User: The target is a bacterial sulfotransferase domain-containing protein.

Target sequence: MLKALQRLFKQEPEAPTDAFVTVVSGLPRSGTSMMMKMLEAGGLPLLVDNIRQADEDNPKGYYEFERVKALPKGDVEWVSQAQGKAVKIISVLLQHLPETYHYKIIFMRRDLEEVLRSQRKMLIRRGHDPNEQDDDKLRELYTRHLAQIETWLAQQPHMDVLYVPYGEMVAHPQPFAEEVNAFLGGHLDVQAMVEVVDPTLYRNRKQNA

Starting minibinder sequence: MTRGEKLDKLIMIAPLFMFADDKPPTPEQKKEYADFLAKEFEKIMASPNPKDDEEEVKDYASFFLKLFNIFIN

Co-folded model of the target and the binder:
């Protein structure tokens, strides 16, 4: 008979209002790990298994959560733990995300020739013949995939998308860090994000394109 | 979906397992990923569809197997 009893019922699991999952996405090797490191430096918690040391293939380190790779199998129970955090989810997996959450997707765009070159370097580093990779076939598949996923994303009412050009961000990080911060609600340390970007590590840039 | 359409989606997942991690997967991770990819491939190939384009299926299956071989080695 007391309003207090009604409040007790309503207090059970009131999810945080305005909660969303931040998703850093794009093709493999499109700068998603750098963006994850920027968000971490800006004060956004990450959903990751562990933080790995930087190396030649990823000078900003690893930012992986292995359970993401089980999305095609229907494993979505972890997504509730990603609210208020950032998780790296490669573009091909975005369609497997449950519709019961709100996502703010930072979609990294990178010149496909740079993506393919980065993937080829990883093959060489891992001891493969670089000619095993059919770049023409992959370019065709990536182009089609990007067109399809971008069209699909535009139609999703539970997803907001910000496209970030990797090469331009590396060259001019301040305005992109500001835009990312505004997109995510304006609570991140922009200067800390900018300081993550290191122009001397971006040797294969196409600044004259 | 046709088998070609299913293979196209599987082909797009394989680069995730090959290139998403910046260090080589451990042998245990390779086995887990290889088993998943092989199981999905076998499931697709065992599920013929009257609308299948057989030339497309052969082309996409060949490309998947090339990517898969890169991954497991």
């Amino acid at each position: 008979m007391l309003k207090a009893l009604q409040r007790l019922f309503k207090q059970e699991p009131e999810a945080p209002t305005d909660a969303f999952v931040t998703v850093v996405s794009g093709l493999p090797r499109s700068g998603t790990s750098m963006m994850m490191k920027m968000l971490e430096a800006g004060g956004l918690p990450l959903l990751v298994d562990n933080i790995r040391q930087a190396d030649e293939d990823n000078p900003k380190g690893y930012y992986e959560f292995e359970r993401v790779k089980a999305l095609p199998k229907g494993d979505v129970e972890w997504v509730s733990q990603a609210q208020g955090k950032a998780v790296k989810i490669i573009s091909v997996l975005l369609q497997h995300l449950p519709e019961t959450y709100h996502y703010k997707i930072i979609f990294m765009r990178r010149d496909l020739e740079e993506v393919l070159r980065s993937q080829r370097k990883m093959l060489i580093r891992r001891g493969h013949d670089p000619n095993e990779q059919d770049d023409d076939k992959l370019r065709e598949l990536y182009t089609r995939h990007l067109a399809q996923i971008e069209t699909w994303l535009a139609q999703q009412p539970h997803m907001d998308v910000l496209y970030v050009p990797y090469g331009e961000m590396v060259a001019h990080p301040q305005p992109f860090a500001e835009e990312v911060n505004a997109f995510l609600g304006g609570h991140l340390d922009v200067q800390a994000m900018v300081e993550v970007v290191d122009p001397t590590l971006y040797r294969n840039r196409k600044q004259n394109a | 979906m046709t088998r070609g359409e299913k293979l196209d989606k599987l082909i797009m997942i394989a680069p995730l397992f090959m290139f998403a991690d910046d260090k080589p997967p451990t042998p245990e991770q390779k086995k887990e990923y290889a088993d998943f990819l092989a199981k999905e491939f076998e499931k697709i190939m065992a599920s013929p569809n009257p609308k299948d384009d057989e030339e497309e299926v052969k082309d996409y299956a060949s490309f998947f197997l090339k990517l898969f071989n890169i991954f497991i080695n």

All structures and binding outcomes here are computed, not measured.

Does I70W improve the binder's fit to the target?

Expert: Ile70, in the binder's third helix, rests against target His128 and Glu132. With the edit, predicted binding worsens, so the starting design remains the reference for comparison. The mutant cannot be placed reliably on the target; tryptophan may be too bulky here.

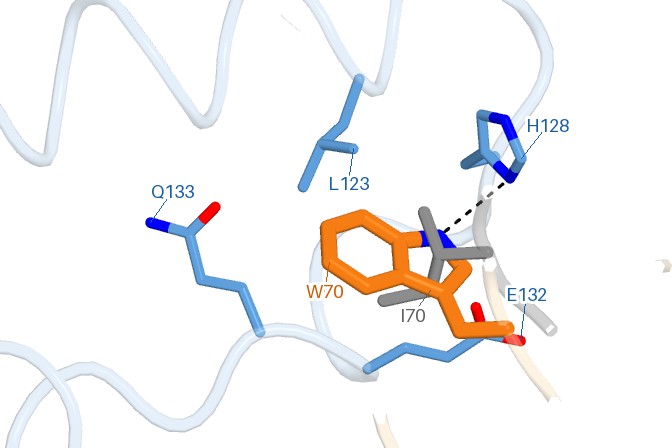
I70W near target His128 and Glu132, with the old side chain gray, the new one orange and target residues blue. In every panel, a dashed line is a polar contact in that particular model; the description keeps to bonds found in a majority of the models.

User: Would D22Y+F63R strengthen the binder's grip?

Expert: Binder loop residue Asp22 forms a salt bridge with target Arg29 and touches target Tyr62, while Phe63 in helix 3 lies against target Lys137, Leu138 and Leu141. The predicted grip weakens greatly, and both edits are dropped. No dependable pose emerges. Losing a charge pair and putting arginine beside leucines and a lysine could each be costly.

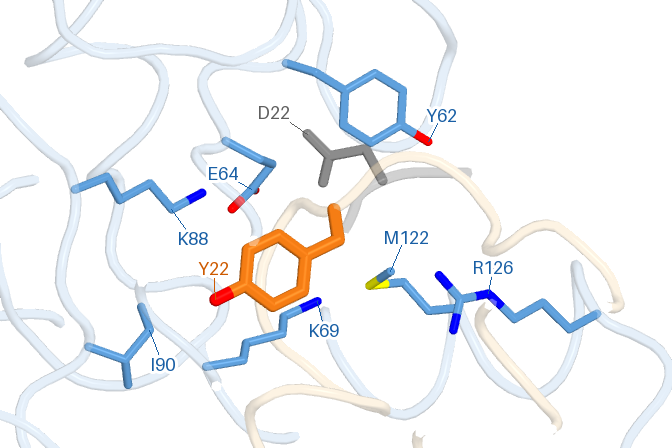
D22Y, overlaid on the reference pose, with target residues including Tyr62, Glu64 and Arg126.

User: What happens to affinity with D21V+F63Y?

Expert: Binder loop residue Asp21 sits near the like charges of target Glu64 and Glu66 and has a backbone hydrogen bond to target Arg126; binder Phe63 covers the leucine patch. Predicted affinity falls, and the reference stands. The mutant's placement is uncertain, so contacts cannot show which edit is responsible.

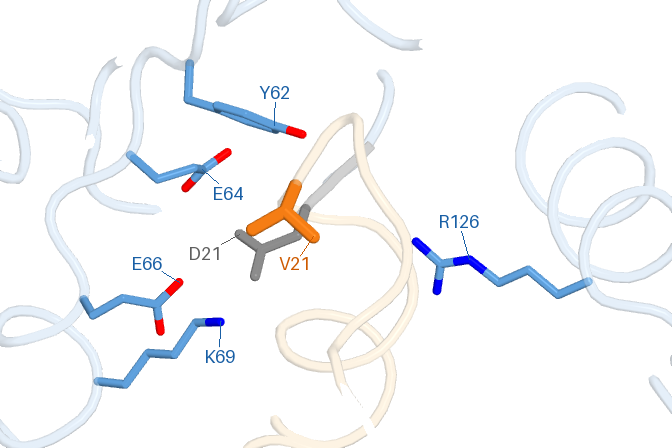
D21V beside target Glu64, Glu66 and Arg126.

User: What would you expect from F36Q?

Expert: Phe36, in binder helix 2, leans on target Pro72 and Lys73. Expect roughly unchanged binding, so the edit is not kept. Glutamine only grazes target Lys73, which suggests that the ring's contacts contribute little.

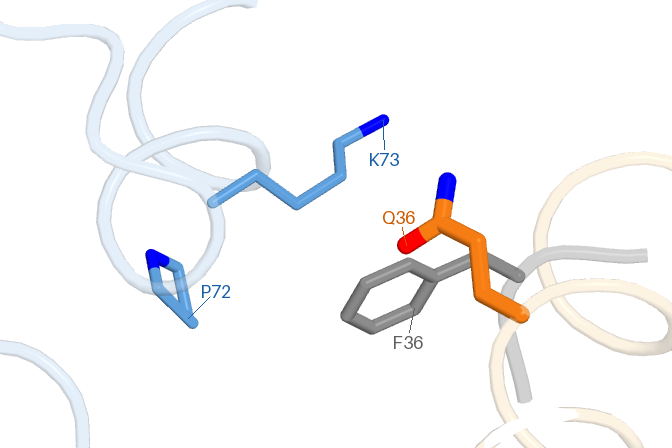
F36Q beside target Pro72 and Lys73.

User: Does L16A+F19Y improve complementarity at the interface?

Expert: In binder helix 1, Leu16 touches target Lys69, Ile90 and Leu93, and Phe19 nestles among target Arg29, Gln119, Met122 and Leu123. Yes, predicted binding improves, and this mutant becomes the reference. Ala16 still meets target Ile90, while Tyr19 keeps the ring's contacts and adds a hydrogen bond to target Gln133. Alanine may let the helix settle more comfortably, or the new bond may help; the pair does not separate these effects.

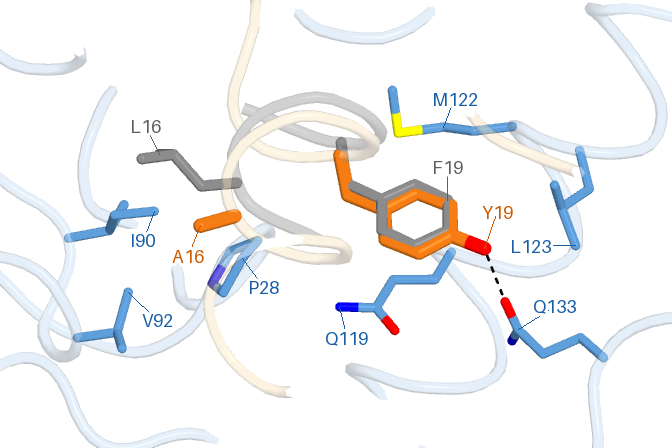
L16A+F19Y with target residues including Ile90, Met122, Leu123 and Gln133.

User: Would D8F+Y19F tighten the hold on the target?

Expert: Asp8, in binder helix 1, forms a salt bridge with target Arg144, and binder Tyr19 has that bond to target Gln133. Yes, modelled binding strengthens greatly, making this the reference, with Ala16 retained.

Phe8 lies against target Leu141, Arg144 and His145, and Phe19 keeps its packing without the hydrogen bond. Elsewhere, binder Glu56 takes over the pairing with target Arg144, binder Ala20 gains a backbone hydrogen bond to target Lys88, and binder Pro24 meets target Arg126, while binder Ile11 leaves target Leu141. Covering nonpolar surface while the arginine still has a partner plausibly helps, though neither edit is tested alone.

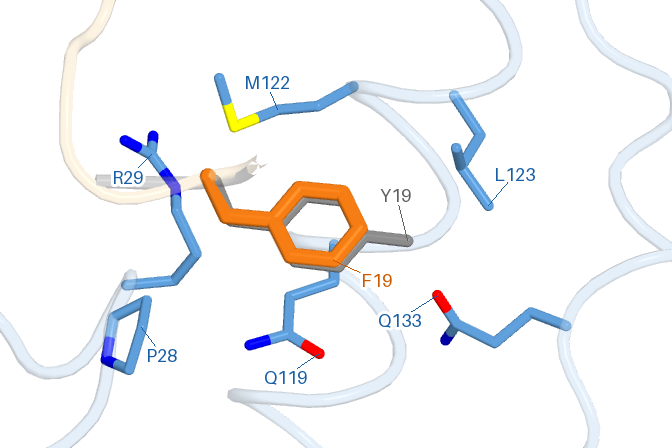
Y19F among target Arg29, Met122, Leu123 and Gln133.

User: How does affinity respond to M12L+F19Y?

Expert: Met12, in binder helix 1, reaches target Val92, Leu141, Tyr142 and His145, and binder Phe19 occupies its pocket by target Met122. Computed affinity falls, so neither edit stays. Leu12 loses touch with target Leu141, while Tyr19 regains the bond to target Gln133. Branched leucine may lack methionine's flexible reach, although the tyrosine could share the blame.

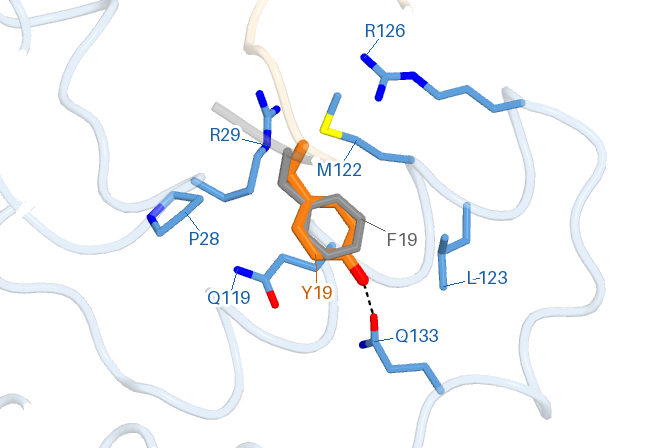
F19Y among target Arg29, Met122, Arg126 and Gln133.

User: What should I expect if F17E is applied?

Expert: Phe17, in binder helix 1, lies along target Lys69. Expect weaker binding, likely; the reference is unchanged. Glu17 forms a salt bridge with that lysine, and the binder's loop contacts shift: Asp21 trades target Glu64 for target Arg29 and Ser33, and Ala20 loses its bond to target Lys88. A charge pair competing with water may be worth less than a ring covering the lysine's hydrocarbon stem.

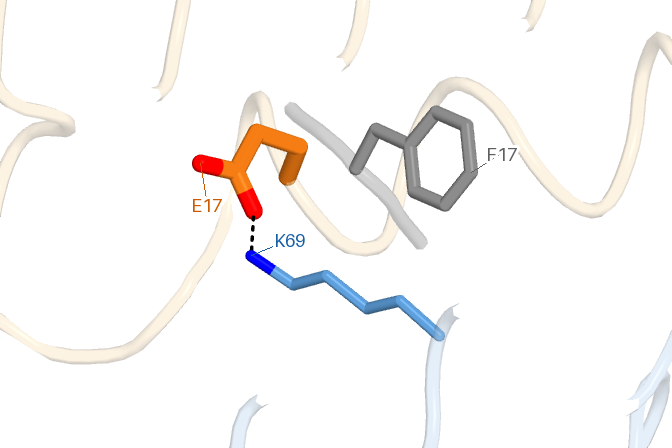
F17E beside target Lys69.

User: Does P24K+Y33V make the surfaces match better?

Expert: Binder loop residue Pro24 touches target Arg126, while Tyr33 in helix 2 hydrogen-bonds to target Glu66 and rests on target Lys69. No, predicted binding worsens, and the pair is discarded. Lys24 still meets the arginine, but Val33 has no lasting contact. Binder Ala20, Glu32 and Phe36 also lose their links to target Lys88, Lys73 and Pro72, respectively. Tyrosine may help seat helix 2, and proline may steady the loop.

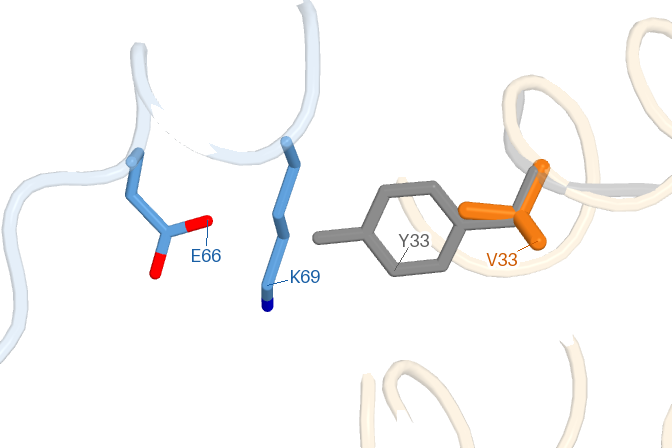
Y33V near target Glu66 and Lys69.

User: Would A20G give a firmer grip?

Expert: Binder loop residue Ala20 touches target Ile90 and bonds through the backbone to target Lys88. No, predicted binding stays roughly where it was, and alanine remains. Glycine gives up the isoleucine contact but keeps the bond, and binder Asp22 gains a backbone hydrogen bond to target Glu64. The methyl group appears dispensable.

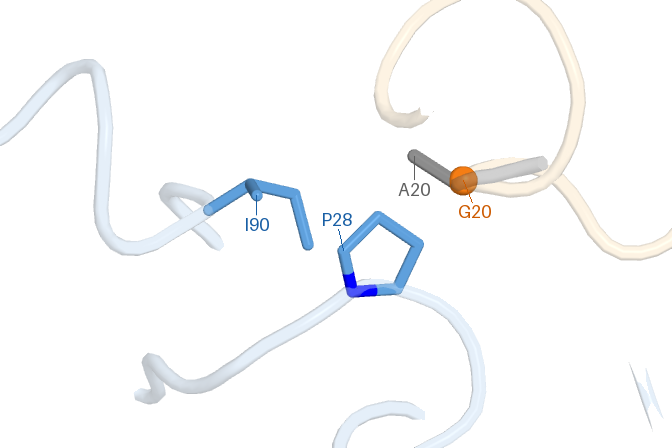
A20G near target Pro28 and Ile90.

User: What happens to affinity when F17V+E32D is introduced?

Expert: Binder Phe17 covers target Lys69, and Glu32 in helix 2 forms a salt bridge with target Lys73. Predicted affinity falls, so the reference holds. Val17 only brushes target Lys69, Asp32 makes no persistent contact, and binder Asp21 loses a salt bridge to that same Lys69. Both replacements are shorter, so either may fall short of its partner.

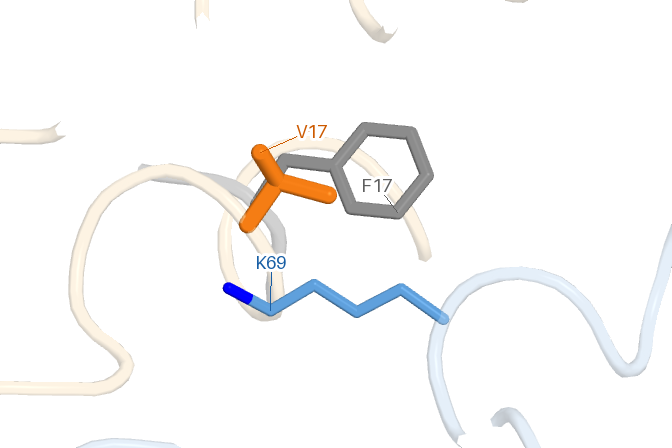
F17V beside target Lys69.

User: What would you expect with F17R+F19A?

Expert: These binder rings sit on target Lys69 and in the pocket by target Met122, respectively. Expect much weaker binding; neither edit is carried forward. Arg17 still lies along the lysine and hydrogen-bonds to its backbone, but Ala19 merely skims target Met122 and Arg126. The binder's loop contacts also rearrange, with Ala20 losing its bond to target Lys88. The emptied pocket is a plausible cause, though the other mutants lacking Phe17 also fare worse.

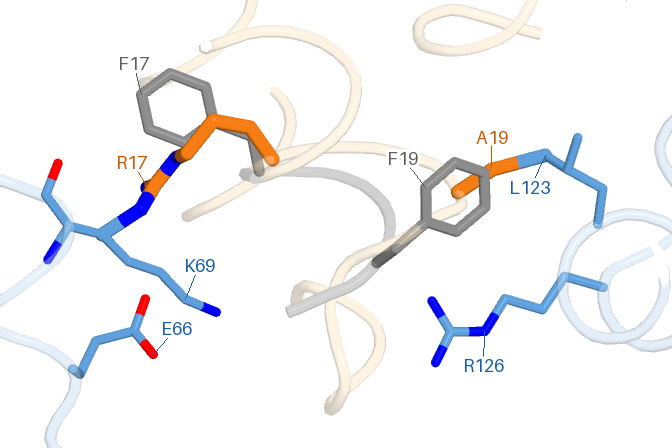
F17R+F19A, with the reference binder overlaid on the mutant's pose, near target Glu66, Lys69, Leu123 and Arg126.

User: Does M18Q improve the fit?

Expert: Met18, in binder helix 1, makes a backbone hydrogen bond to target Arg126. No, computed binding is about the same, and methionine stays. Glutamine preserves the bond, presumably because it depends little on the side chain.

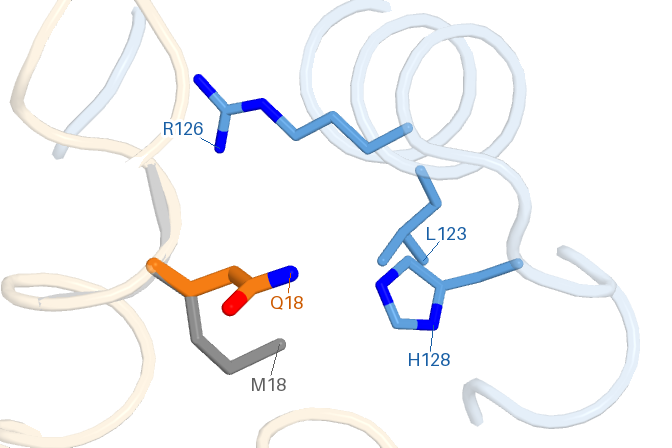
M18Q near target Leu123, Arg126 and His128.

User: Would K23G strengthen the hold?

Expert: Binder loop residue Lys23 has only glancing contact with target Asn58 and Arg126. No, the modelled hold is about as before, so the edit is set aside. Gly23 still grazes the arginine. Binder Asp21 leaves target Glu64 for target Arg29, Ser33 and Lys88, while binder Ala20 loses its bond to that lysine. These exchanges may roughly cancel.

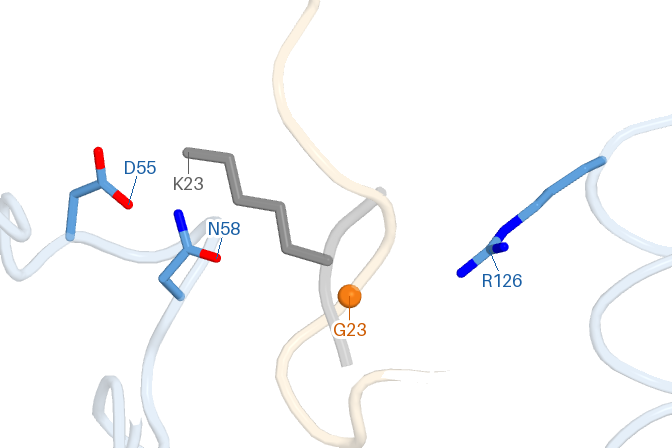
K23G near target Asp55, Asn58 and Arg126.

User: What does P15L do to affinity?

Expert: Pro15, within binder helix 1, touches target Tyr142. Predicted affinity rises, and this mutant becomes the reference. Leu15 keeps that contact and also reaches target Leu138. Binder Lys9 now touches and hydrogen-bonds to target His96, and binder Asp22 gains a backbone bond to target Glu64. Leucine probably fills the nonpolar space better, and it supplies the backbone NH that proline lacks, which may steady the helix.

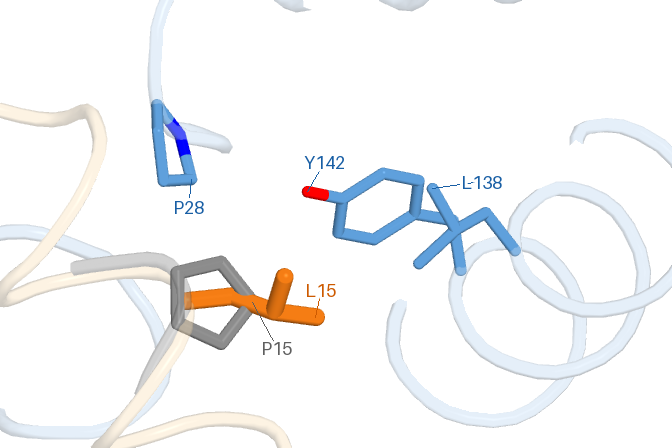
P15L beside target Pro28, Leu138 and Tyr142.

User: What would you expect if F19Y+I70L were applied?

Expert: Binder Phe19 fills its pocket, here also touching target Pro28 and making a backbone bond to target Arg29; binder Ile70 meets target His128 and Glu132. Expect roughly unchanged binding, which leaves the reference in place. Tyr19 keeps the same contacts, with no bond to target Gln133. Leu70 touches target Leu123 and His128, and binder Asp22 loses its backbone bond to target Glu64. Both edits are conservative, which may explain the similar result.

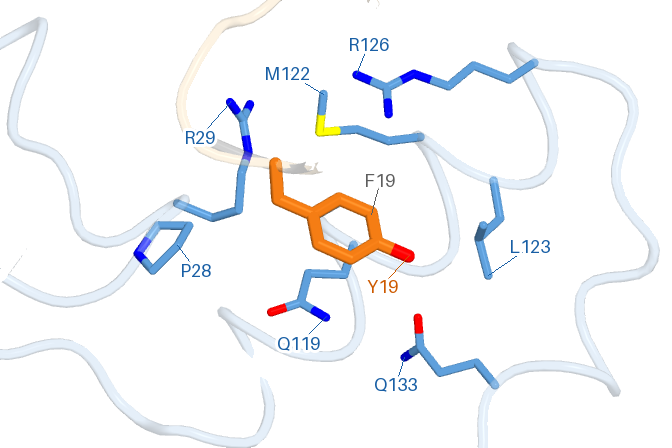
F19Y among target Pro28, Arg29, Met122 and Leu123.

User: Which design comes out best overall?

Expert: The one carrying D8F+P15L+L16A, which is predicted to bind far better than the starting design, with a confidently modelled interface.

Final sequence: MTRGEKLFKLIMIALAFMFADDKPPTPEQKKEYADFLAKEFEKIMASPNPKDDEEEVKDYASFFLKLFNIFIN

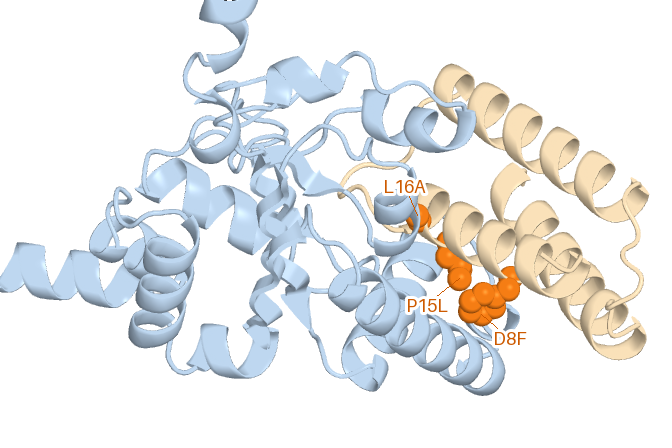
The whole final complex, with the target pale blue, the binder pale orange and side chains that differ from the start as orange spheres.

User: What does this target want from a binder?

Expert: The predictions favor a largely nonpolar face on binder helix 1. Phe8, Met12 and Leu15 cover the target patch formed by Val92, Leu138, Leu141, Tyr142 and His145, with a small Ala16 against target Ile90. Of the retained edits, only P15L shows its benefit alone. The predictions also favor Phe17 over target Lys69 and an aromatic ring at binder position 19 by target Met122 and Leu123, where tyrosine offers no consistent advantage.

Around that core, the favored binder keeps Asp22 and Glu32 paired with target Arg29 and Lys73, Tyr33 bonded to target Glu66, and Phe63 on the target's leucines, although the evidence for each comes from paired edits. Binder positions 18, 20, 23 and 36 tolerate the replacements tried.

The predictions argue against proline at binder position 15, tryptophan at 70, and small or charged replacements for the rings at 17, 19, 33 and 63. A new salt bridge or hydrogen bond does not necessarily repay lost packing.